Side-chain replacements in an antibody Fv against a Bacteriovorax protein

The target was a response regulatory domain-containing protein from unclassified Bacteriovorax: MTGKYKFLLVDDEPDIREIYEIFLSNILGKDFKFHFFLNGEECMKFMQNNCTPEDKVFVITDINMPVMDGFTLLKNLKESFQKVEVALCSAYDTNDYKCKGRDLGAIEFLPKPVDFERVASMIEERISS

The starting Fv, numbered sequentially along each chain, was: VH: EVQLQESGPSLVKPSQTLSLTCSVTGDSITGGDWSWIRKFPGNKLEYMGYISYEGSTYYHPSLKSRISITRDTSKNQHYLQLSSVTTEDTATYYCANLELDYWGEGTLVTVSA VL: DIVLTQSPATLSVTPGDSVSLSCRASQSVIYSLHWYQQKSHESPRLLIKYMILLASGIPSRFSGSGSGTDFTLSINSVETEDFGMYFCQQGNINQTTFGGGTKLEIK

A model of the two together, with the target as the first chain:
């Protein structure tokens, strides 16, 4: 069941990887695994090299990132991978960002700091489906 | 290595506009988000606002009517303007990145007649 | 705004003592709580990121703990270079605030 979904996290701050590992393992268990990328371009390369359009992938990405920002990543993912689901994450809580994300096909907007109970709930829904 | 340096006048008269420059080296300002912070006499720190990598701004509500943060990407600089200053705006002004892990050296601005 | 209340305001210690500095938030900041040191005539220096992560170049005698609304910076065996101001900072979306500070001074 868990092998059907891939969980990808994209954030330009390396320390965020450790924070996700600590909080998600406490909620979901130490066997939970995710892939972490420092920018959208690395995430896209992973998708192109390791995934097919039939794969179920849930991506949580920061918006404000160098190289490829989260809006560009969302657009590229939706164009190439029909089953991908993308949640946007940002320290900026503006209606403009929420509206732009929705228009590009994001399923959720997560303000920073991230609510890990909310994230874990979203992950559990996908694992059990 | 990212380095930040504040520059501008050290003395400003009441009712004038305080204008400061933050010069960034070691990275392009379009690759990050940039903040202004000030420290008052008595060691009180106040977050003033930021400008994002795409040029969007956020300002602390208490300053919103008086503050402007702008940038010049060709000079790799961002700027703080604070209008209608009073002696209560006397502080050391810092620029920093959004995450507040890189700070400039700070510049003391005194508002005095 | 989220209010960060630091205590004590001043802490007088002898080098070699171990100390704890408190930061309490008026509402949950989840993990977005950071600690800074500022010595006279210097910029703030990041000590602890995200409650617990030691910043690059910071000695291991510094550590952070806590959760939700109650956070602690601990210094194991204070050294003479540790005297100065300590601030907590929270980074909830569009709401960055700082605590009022704790002055660590020699007894």
């Amino acid at each position: 069941m868990t092998g059907k979904y891939k969980f990808l996290l994209v954030d330009d701050e390396p320390d965020i990887r450790e924070i996700y590992e600590i909080f998600l393992s406490n909620i979901l268990g130490k066997d939970f695994k995710f892939h972490f990328f420092l920018n959208g371009e690395e995430c896209m390369k992973f998708m192109q090299n390791n995934c097919t359009p039939e794969d179920k992938v849930f991506v949580i990405t920061d918006i404000n990132m160098p190289v490829m920002d989260g809006f560009t990543l969302l657009k590229n993912l939706k164009e190439s991978f029909q089953k991908v689901e993308v949640a946007l994450c940002s320290a900026y809580d503006t209606n403009d960002y929420k509206c732009k994300g929705r228009d590009l096909g994001a399923i959720e907007f997560l303000p920073k700091p991230v609510d890990f109970e909310r994230v874990a709930s979203m992950i559990e829904e996908r694992i059990s489906s | 290595e990212v380095q930040l340096q504040e520059s501008g006048p050290s003395l400003v008269k009441p009712s004038q506009t305080l204008s400061l420059t933050c010069s960034v080296t070691g990275d392009s300002i379009t690759g990050g988000d940039w903040s202004w912070i000030r420290k008052f006499p008595g060691n009180k720190l106040e977050y003033m606002g930021y400008i994002s990598y795409e040029g969007s701004t956020y300002y602390h509500p208490s300053l919103k009517s008086r503050i402007s943060i702008t940038r010049d990407t060709s000079k790799n600089q961002h700027y703080l303007q604070l209008s209608s200053v009073t002696t209560e705006d006397t502080a050391t002004y810092y620029c920093a990145n959004l995450e507040l892990d890189y700070w400039g050296e700070g510049t003391l601005v005194t508002v005095s007649a | 705004d989220i209010v960060l209340t630091q205590s004590p305001a001043t802490l007088s210690v002898t080098p070699g003592d171990s100390v704890s500095l408190s930061c309490r938030a008026s509402q949950s900041v989840i993990y977005s709580l950071h600690w800074y040191q500022q010595k006279s005539h210097e910029s703030p220096r990041l000590l602890i990121k995200y409650m617990i992560l030691l910043a690059s170049g910071i000695p291991s005698r510094f550590s952070g703990s806590g959760s939700g609304t109650d956070f602690t910076l601990s210094i194991n065996s204070v050294e003479t270079e540790d005297f100065g101001m300590y601030f907590c900072q929270q980074g909830n979306i569009n709401q960055t605030t700082f605590g009022g500070g704790t002055k660590l001074e020699i007894k």

All structures and binding outcomes here were computed, not measured.

The first design carried VH S52T + VH Y53F + VL N92S, and it was predicted to perform like the starting Fv, which remained the running best. VH T52 still rested against target Y92 and added a hydrogen bond to target Y97. VH F53, lacking the hydroxyl, lost the hydrogen bond to target D69, and the shorter VL S92 only grazed target P113. The gain and the losses may have cancelled.

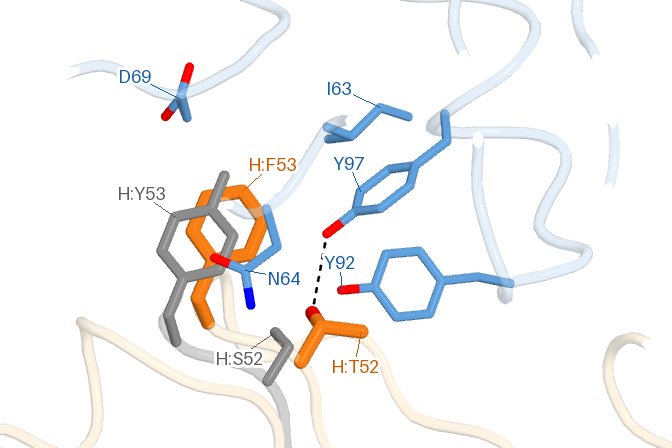
VH Y53F and VH S52T with target I63, N64, D69, Y92 and Y97, showing old side chains in gray, new ones in orange and target residues in blue. In every panel, a dashed line is a polar contact in that particular model; the discussion ignores those that don't recur across predictions.

According to the prediction, VL I93V made the binder no better or worse at holding the target, and it was not kept. The CDR-L3 isoleucine had touched target A91, Y92, D93 and P111, whereas valine only brushed A91. Either that packing mattered little, or a new contact between VH E54 and target Y97 compensated.

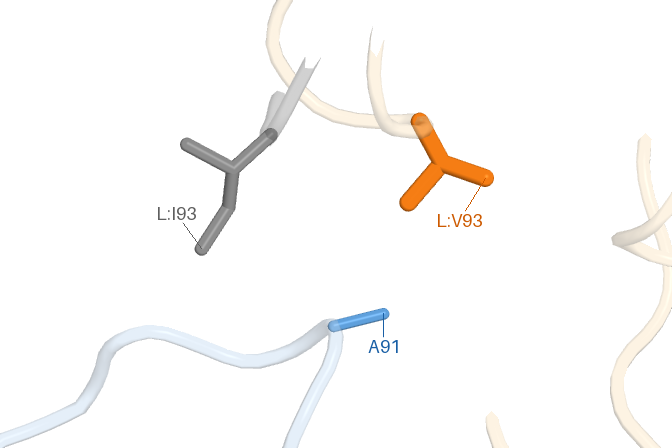
VL I93V beside target A91, with the old binder laid onto the new pose.

The binder bearing VH Y50L + VL Y50H + VL I93Q was expected to stick to the target worse than the running best. VH Y50 and VL I93 had both leaned on target Y92, while VL Y50 had hydrogen-bonded to target E13 and covered target D15, I16 and I19. The new complex could not be modelled reliably, so contacts could not explain the loss.

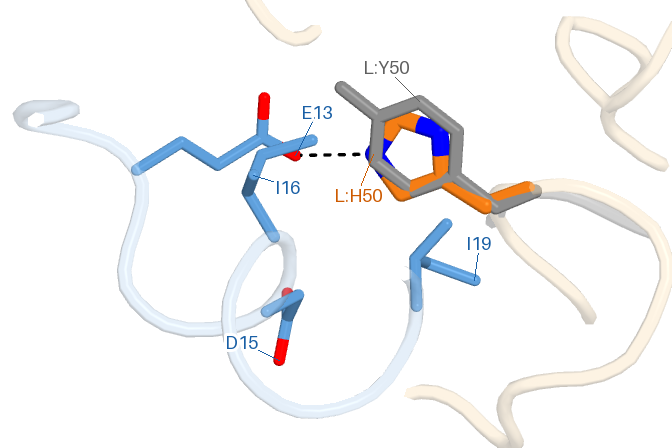
VL Y50H with target E13, D15, I16 and I19.

As for VH D101E, the modelled binder ended up binding about as well as before, and the aspartate stayed. This CDR-H3 replacement lengthened the side chain and preserved its charge, but neither residue made steady contact with the target.

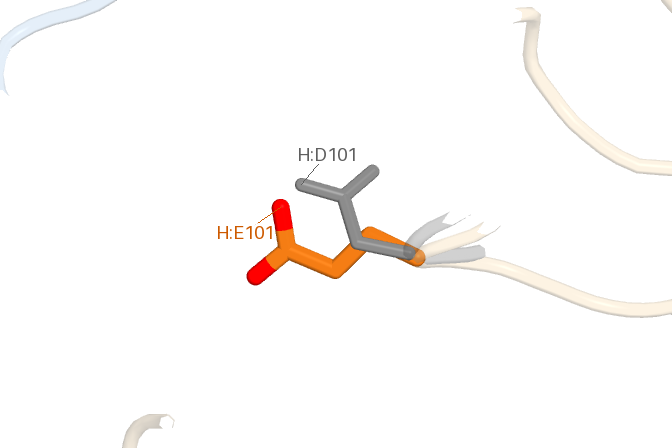
VH D101E, with no target residue close enough to draw.

With VH G32Q, the binder was predicted to perform like the running best, which was retained. Glutamine offered a long polar side chain where CDR-H1 had none, yet it found no consistent partner on the target, just like the glycine.

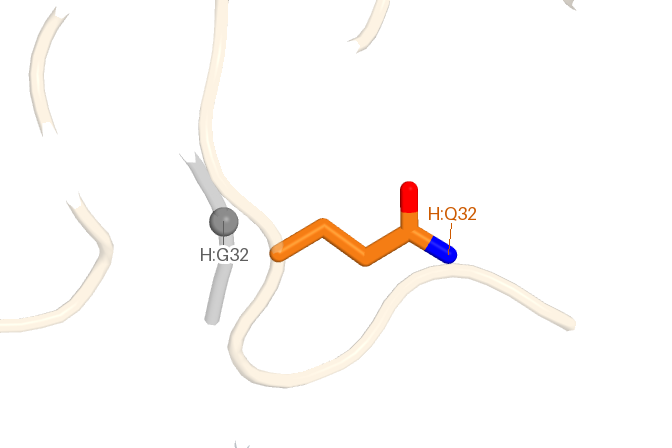
VH G32Q, with no target residue near enough to appear.

According to the prediction, VH E54W made the binder worse at holding the target. The CDR-H2 glutamate had only skimmed target Y97. A bulky, rigid indole may have been hard to accommodate there, but the design had no dependable pose in which to check that idea.

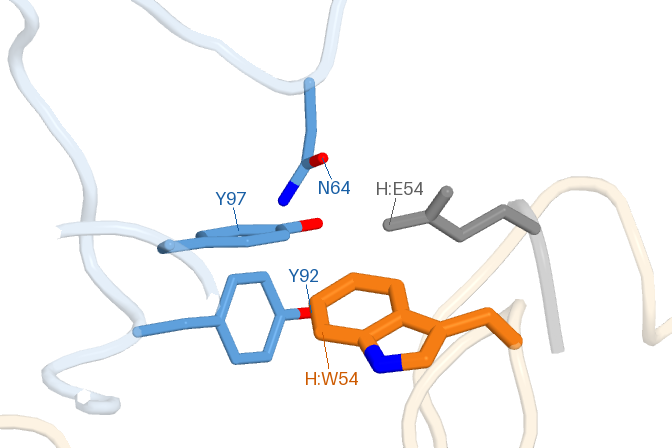
VH E54W with target N64, Y92 and Y97.

The binder bearing VL Y31W + VL S32V + VL Y50W was expected to stick far worse than the running best. VL Y31, in CDR-L1, had lain against a hydrophobic patch of target I19, F23, P113, V114 and F116 and hydrogen-bonded to the V114 backbone. VL S32 had touched target P113, and VL Y50, in CDR-L2, had bonded to target E13. Enlarging all three plausibly crowded a close fit, although the new pose was too uncertain to show this.

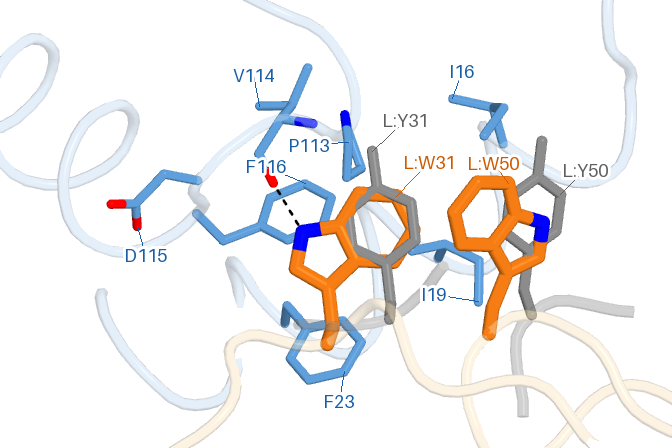
VL Y31W and VL Y50W with target I16, I19, F23, P113, V114, D115 and F116.

As for VH Y50V, the binder ended up with better predicted binding and became the running best. The CDR-H2 tyrosine had pressed against target Y92, which valine hardly reached. However, VH Y58 now settled against target Y92 and T94, and VH E54 against target Y97, while VL N92 left target P113. Removing a large ring seemingly let the rest of the loop fit more closely.

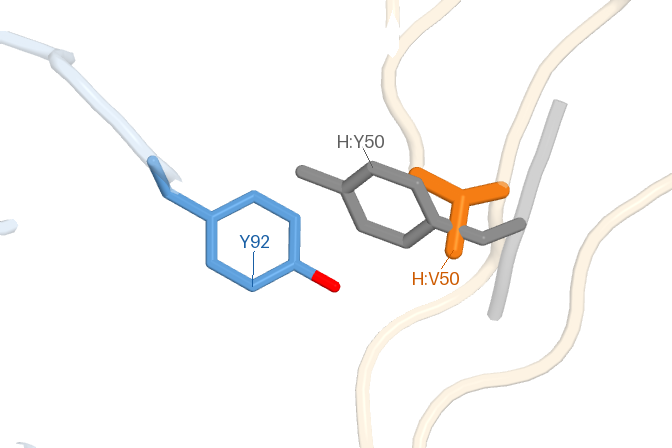
VH Y50V beside target Y92.

VL I30L was assessed on that background; the binder was predicted to outperform the running best and took its place. Both isomers packed against target P113 from CDR-L1. Elsewhere, framework residue VL K49 gained a salt bridge to target E13, while VH D33 lost a hydrogen bond to target N64 and VH E54 its packing on target Y97. Moving the side-chain branch may have shifted the fit in favor of the charge pair.

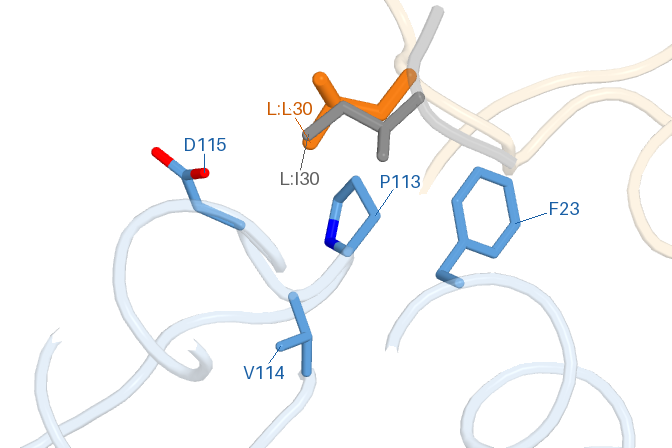
VL I30L with target F23, P113, V114 and D115.

According to the prediction, VH D33F made the binder worse at holding the target. The CDR-H1 aspartate had touched and hydrogen-bonded to target Y92, whereas phenylalanine, with no polar group, lay against target N64. VH Y53 traded its hydrogen bond to target D69 for one to the target M65 backbone, and VH E54 lost its bond to target Y97 and neared the like-charged D69. The new packing apparently could not repay the disturbed polar contacts.

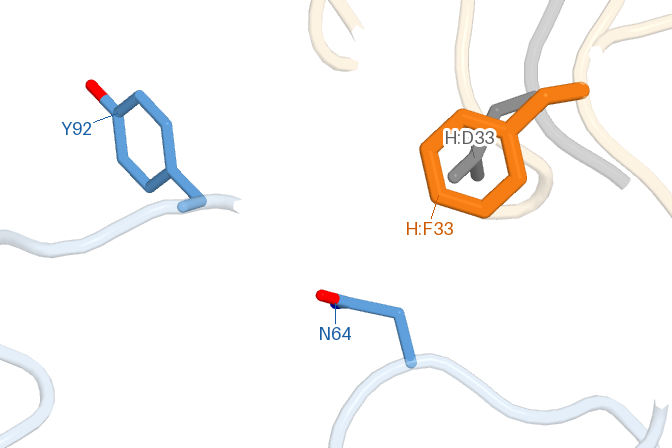
VH D33F with target N64 and Y92.

The binder bearing VH G31F + VH Y53F + VL Y50S stuck to the target far worse than the running best in the prediction. VH F31 gained packing on target P66, but VH F53 gave up the hydrogen bond to target D69. VL S50 retained only target I19, losing the tyrosine's bond to target E13 and its cover of D15 and I16. Since VH Y53F had been tolerated in the first design, VL Y50S was a likely cause, though it was never tested alone.

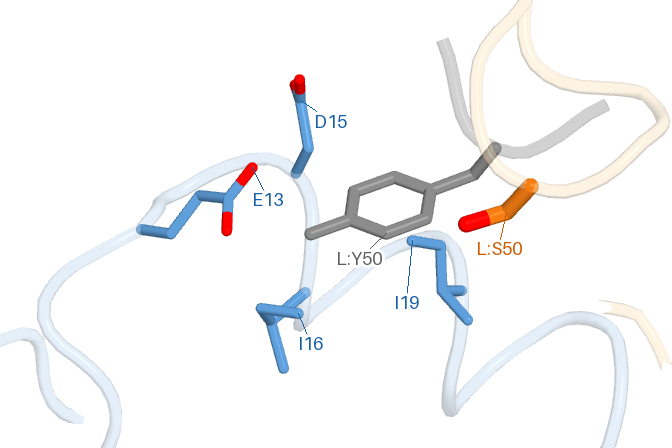
VL Y50S with target E13, D15, I16 and I19.

As for VH G31N + VH E54G + VH Y58G, the modelled binder ended up binding worse. VH N31 only grazed target P66, as glycine had. The CDR-H2 replacements removed the hydrogen bond from VH E54 to target Y97 and the packing of VH Y58 on target Y92 and T94. Those losses probably contributed, and two extra glycines may also have loosened the loop.

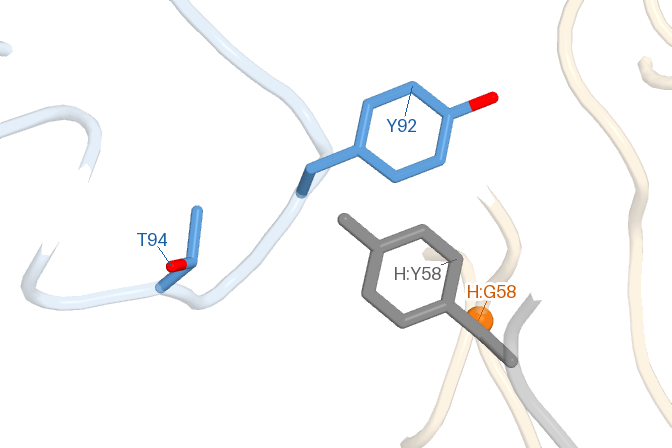
VH Y58G with target Y92 and T94.

With VL L53Y, the binder was predicted to underperform the running best. The CDR-L2 tyrosine kept leucine's contacts with target D15, E18 and I19 and even added a hydrogen bond to E18, so the local contacts did not explain the result. Farther away, VH D33 regained its bond to target N64, while VH E54 approached target D69, a possible source of repulsion.

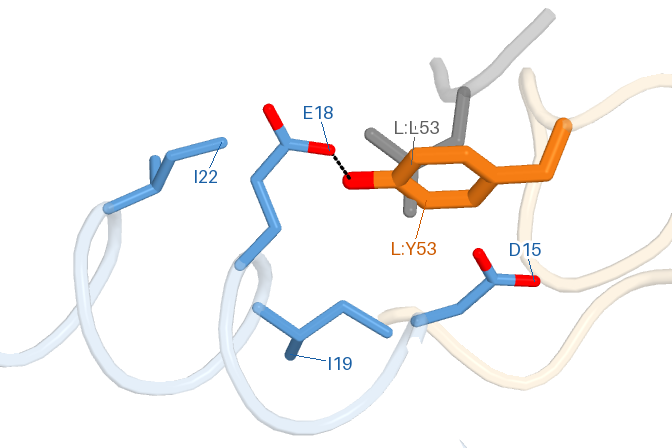
VL L53Y with target D15, E18, I19 and I22.

According to the prediction, VH E99H + VL S32A + VL I93V made the binder better at holding the target, and all three entered the running best. VH E99, in CDR-H3, had placed a negative charge near target E13, and histidine packed against that glutamate instead. VL A32 and VL V93 kept their predecessors' contacts with target P113 and Y92, respectively. Relief of repulsion was the simplest reading, especially as VL I93V had earlier been neutral, but no design isolated the histidine.

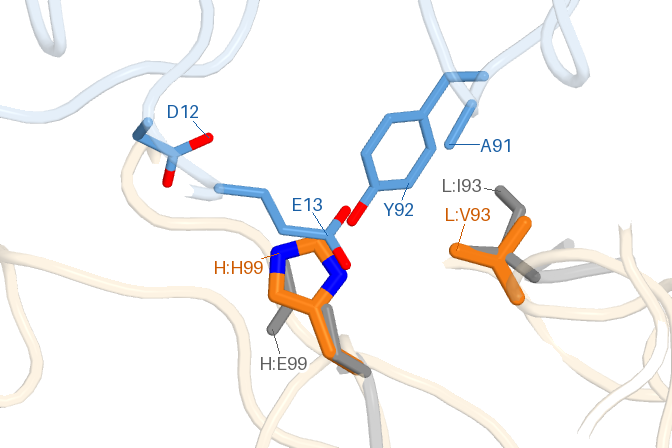
VL I93V and VH E99H with target D12, E13, A91 and Y92.

The binder bearing VH S52N + VH Y58D + VL Y31K was expected to stick far worse than the running best. VH N52 remained marginal, like the serine, and VH D58 scarcely reached target Y92, where the tyrosine had packed. VL K31 kept only F23 of the target's hydrophobic patch and lost the bond to the V114 backbone, while VL Y50 came away from target E13. Exchanging well-seated rings for charged groups probably weakened the grip of both chains.

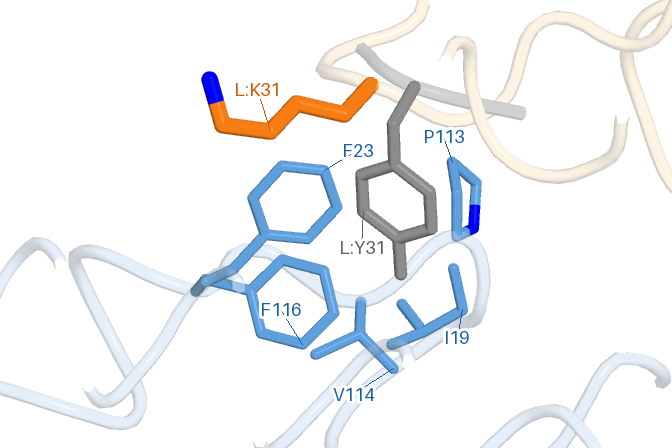
VL Y31K with target I19, F23, P113, V114 and F116.

The best design overall, predicted to bind far better than the start, carried VH Y50V + VH E99H + VL I30L + VL S32A + VL I93V: VH: EVQLQESGPSLVKPSQTLSLTCSVTGDSITGGDWSWIRKFPGNKLEYMGVISYEGSTYYHPSLKSRISITRDTSKNQHYLQLSSVTTEDTATYYCANLHLDYWGEGTLVTVSA VL: DIVLTQSPATLSVTPGDSVSLSCRASQSVLYALHWYQQKSHESPRLLIKYMILLASGIPSRFSGSGSGTDFTLSINSVETEDFGMYFCQQGNVNQTTFGGGTKLEIK

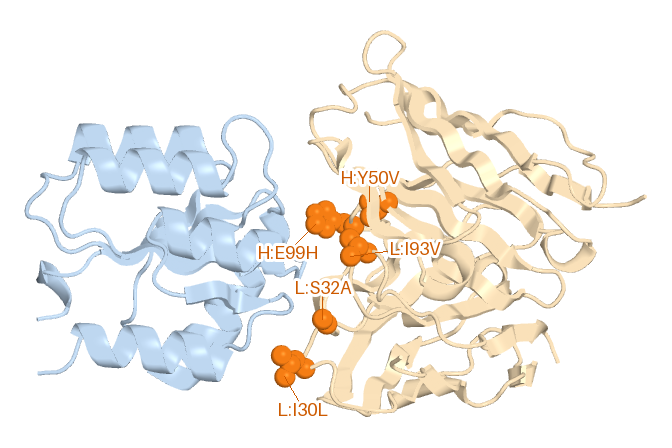
The whole final complex, with the target pale blue, the binder pale orange and side chains that differ from the start as orange spheres.

On the light chain, the predictions favored tyrosines that combined packing with a hydrogen bond: VL Y31 on the hydrophobic patch around target F23 and V114, and VL Y50 across target E13, I16 and I19. Every design that altered either fared worse, though always with other replacements present. Leucine suited VL 30, beside target P113, and VL 53, beside target I19. Near the acidic target E13 and D15, the best design offered lysine at VL 49 and histidine rather than glutamate at VH 99.

On the heavy chain, the predictions favored a compact valine at VH 50, the ring of VH Y58 on target Y92, and hydrogen bonds from VH D33 and VH E54 to target Y92 and Y97. The bond from VH Y53 to target D69 persisted but seemed less essential. The predictions argued against large aromatics at VH 33, VH 54 and VL 53, against stripping CDR-H2 side chains to glycine, and, more tentatively, against negative charge facing target E13.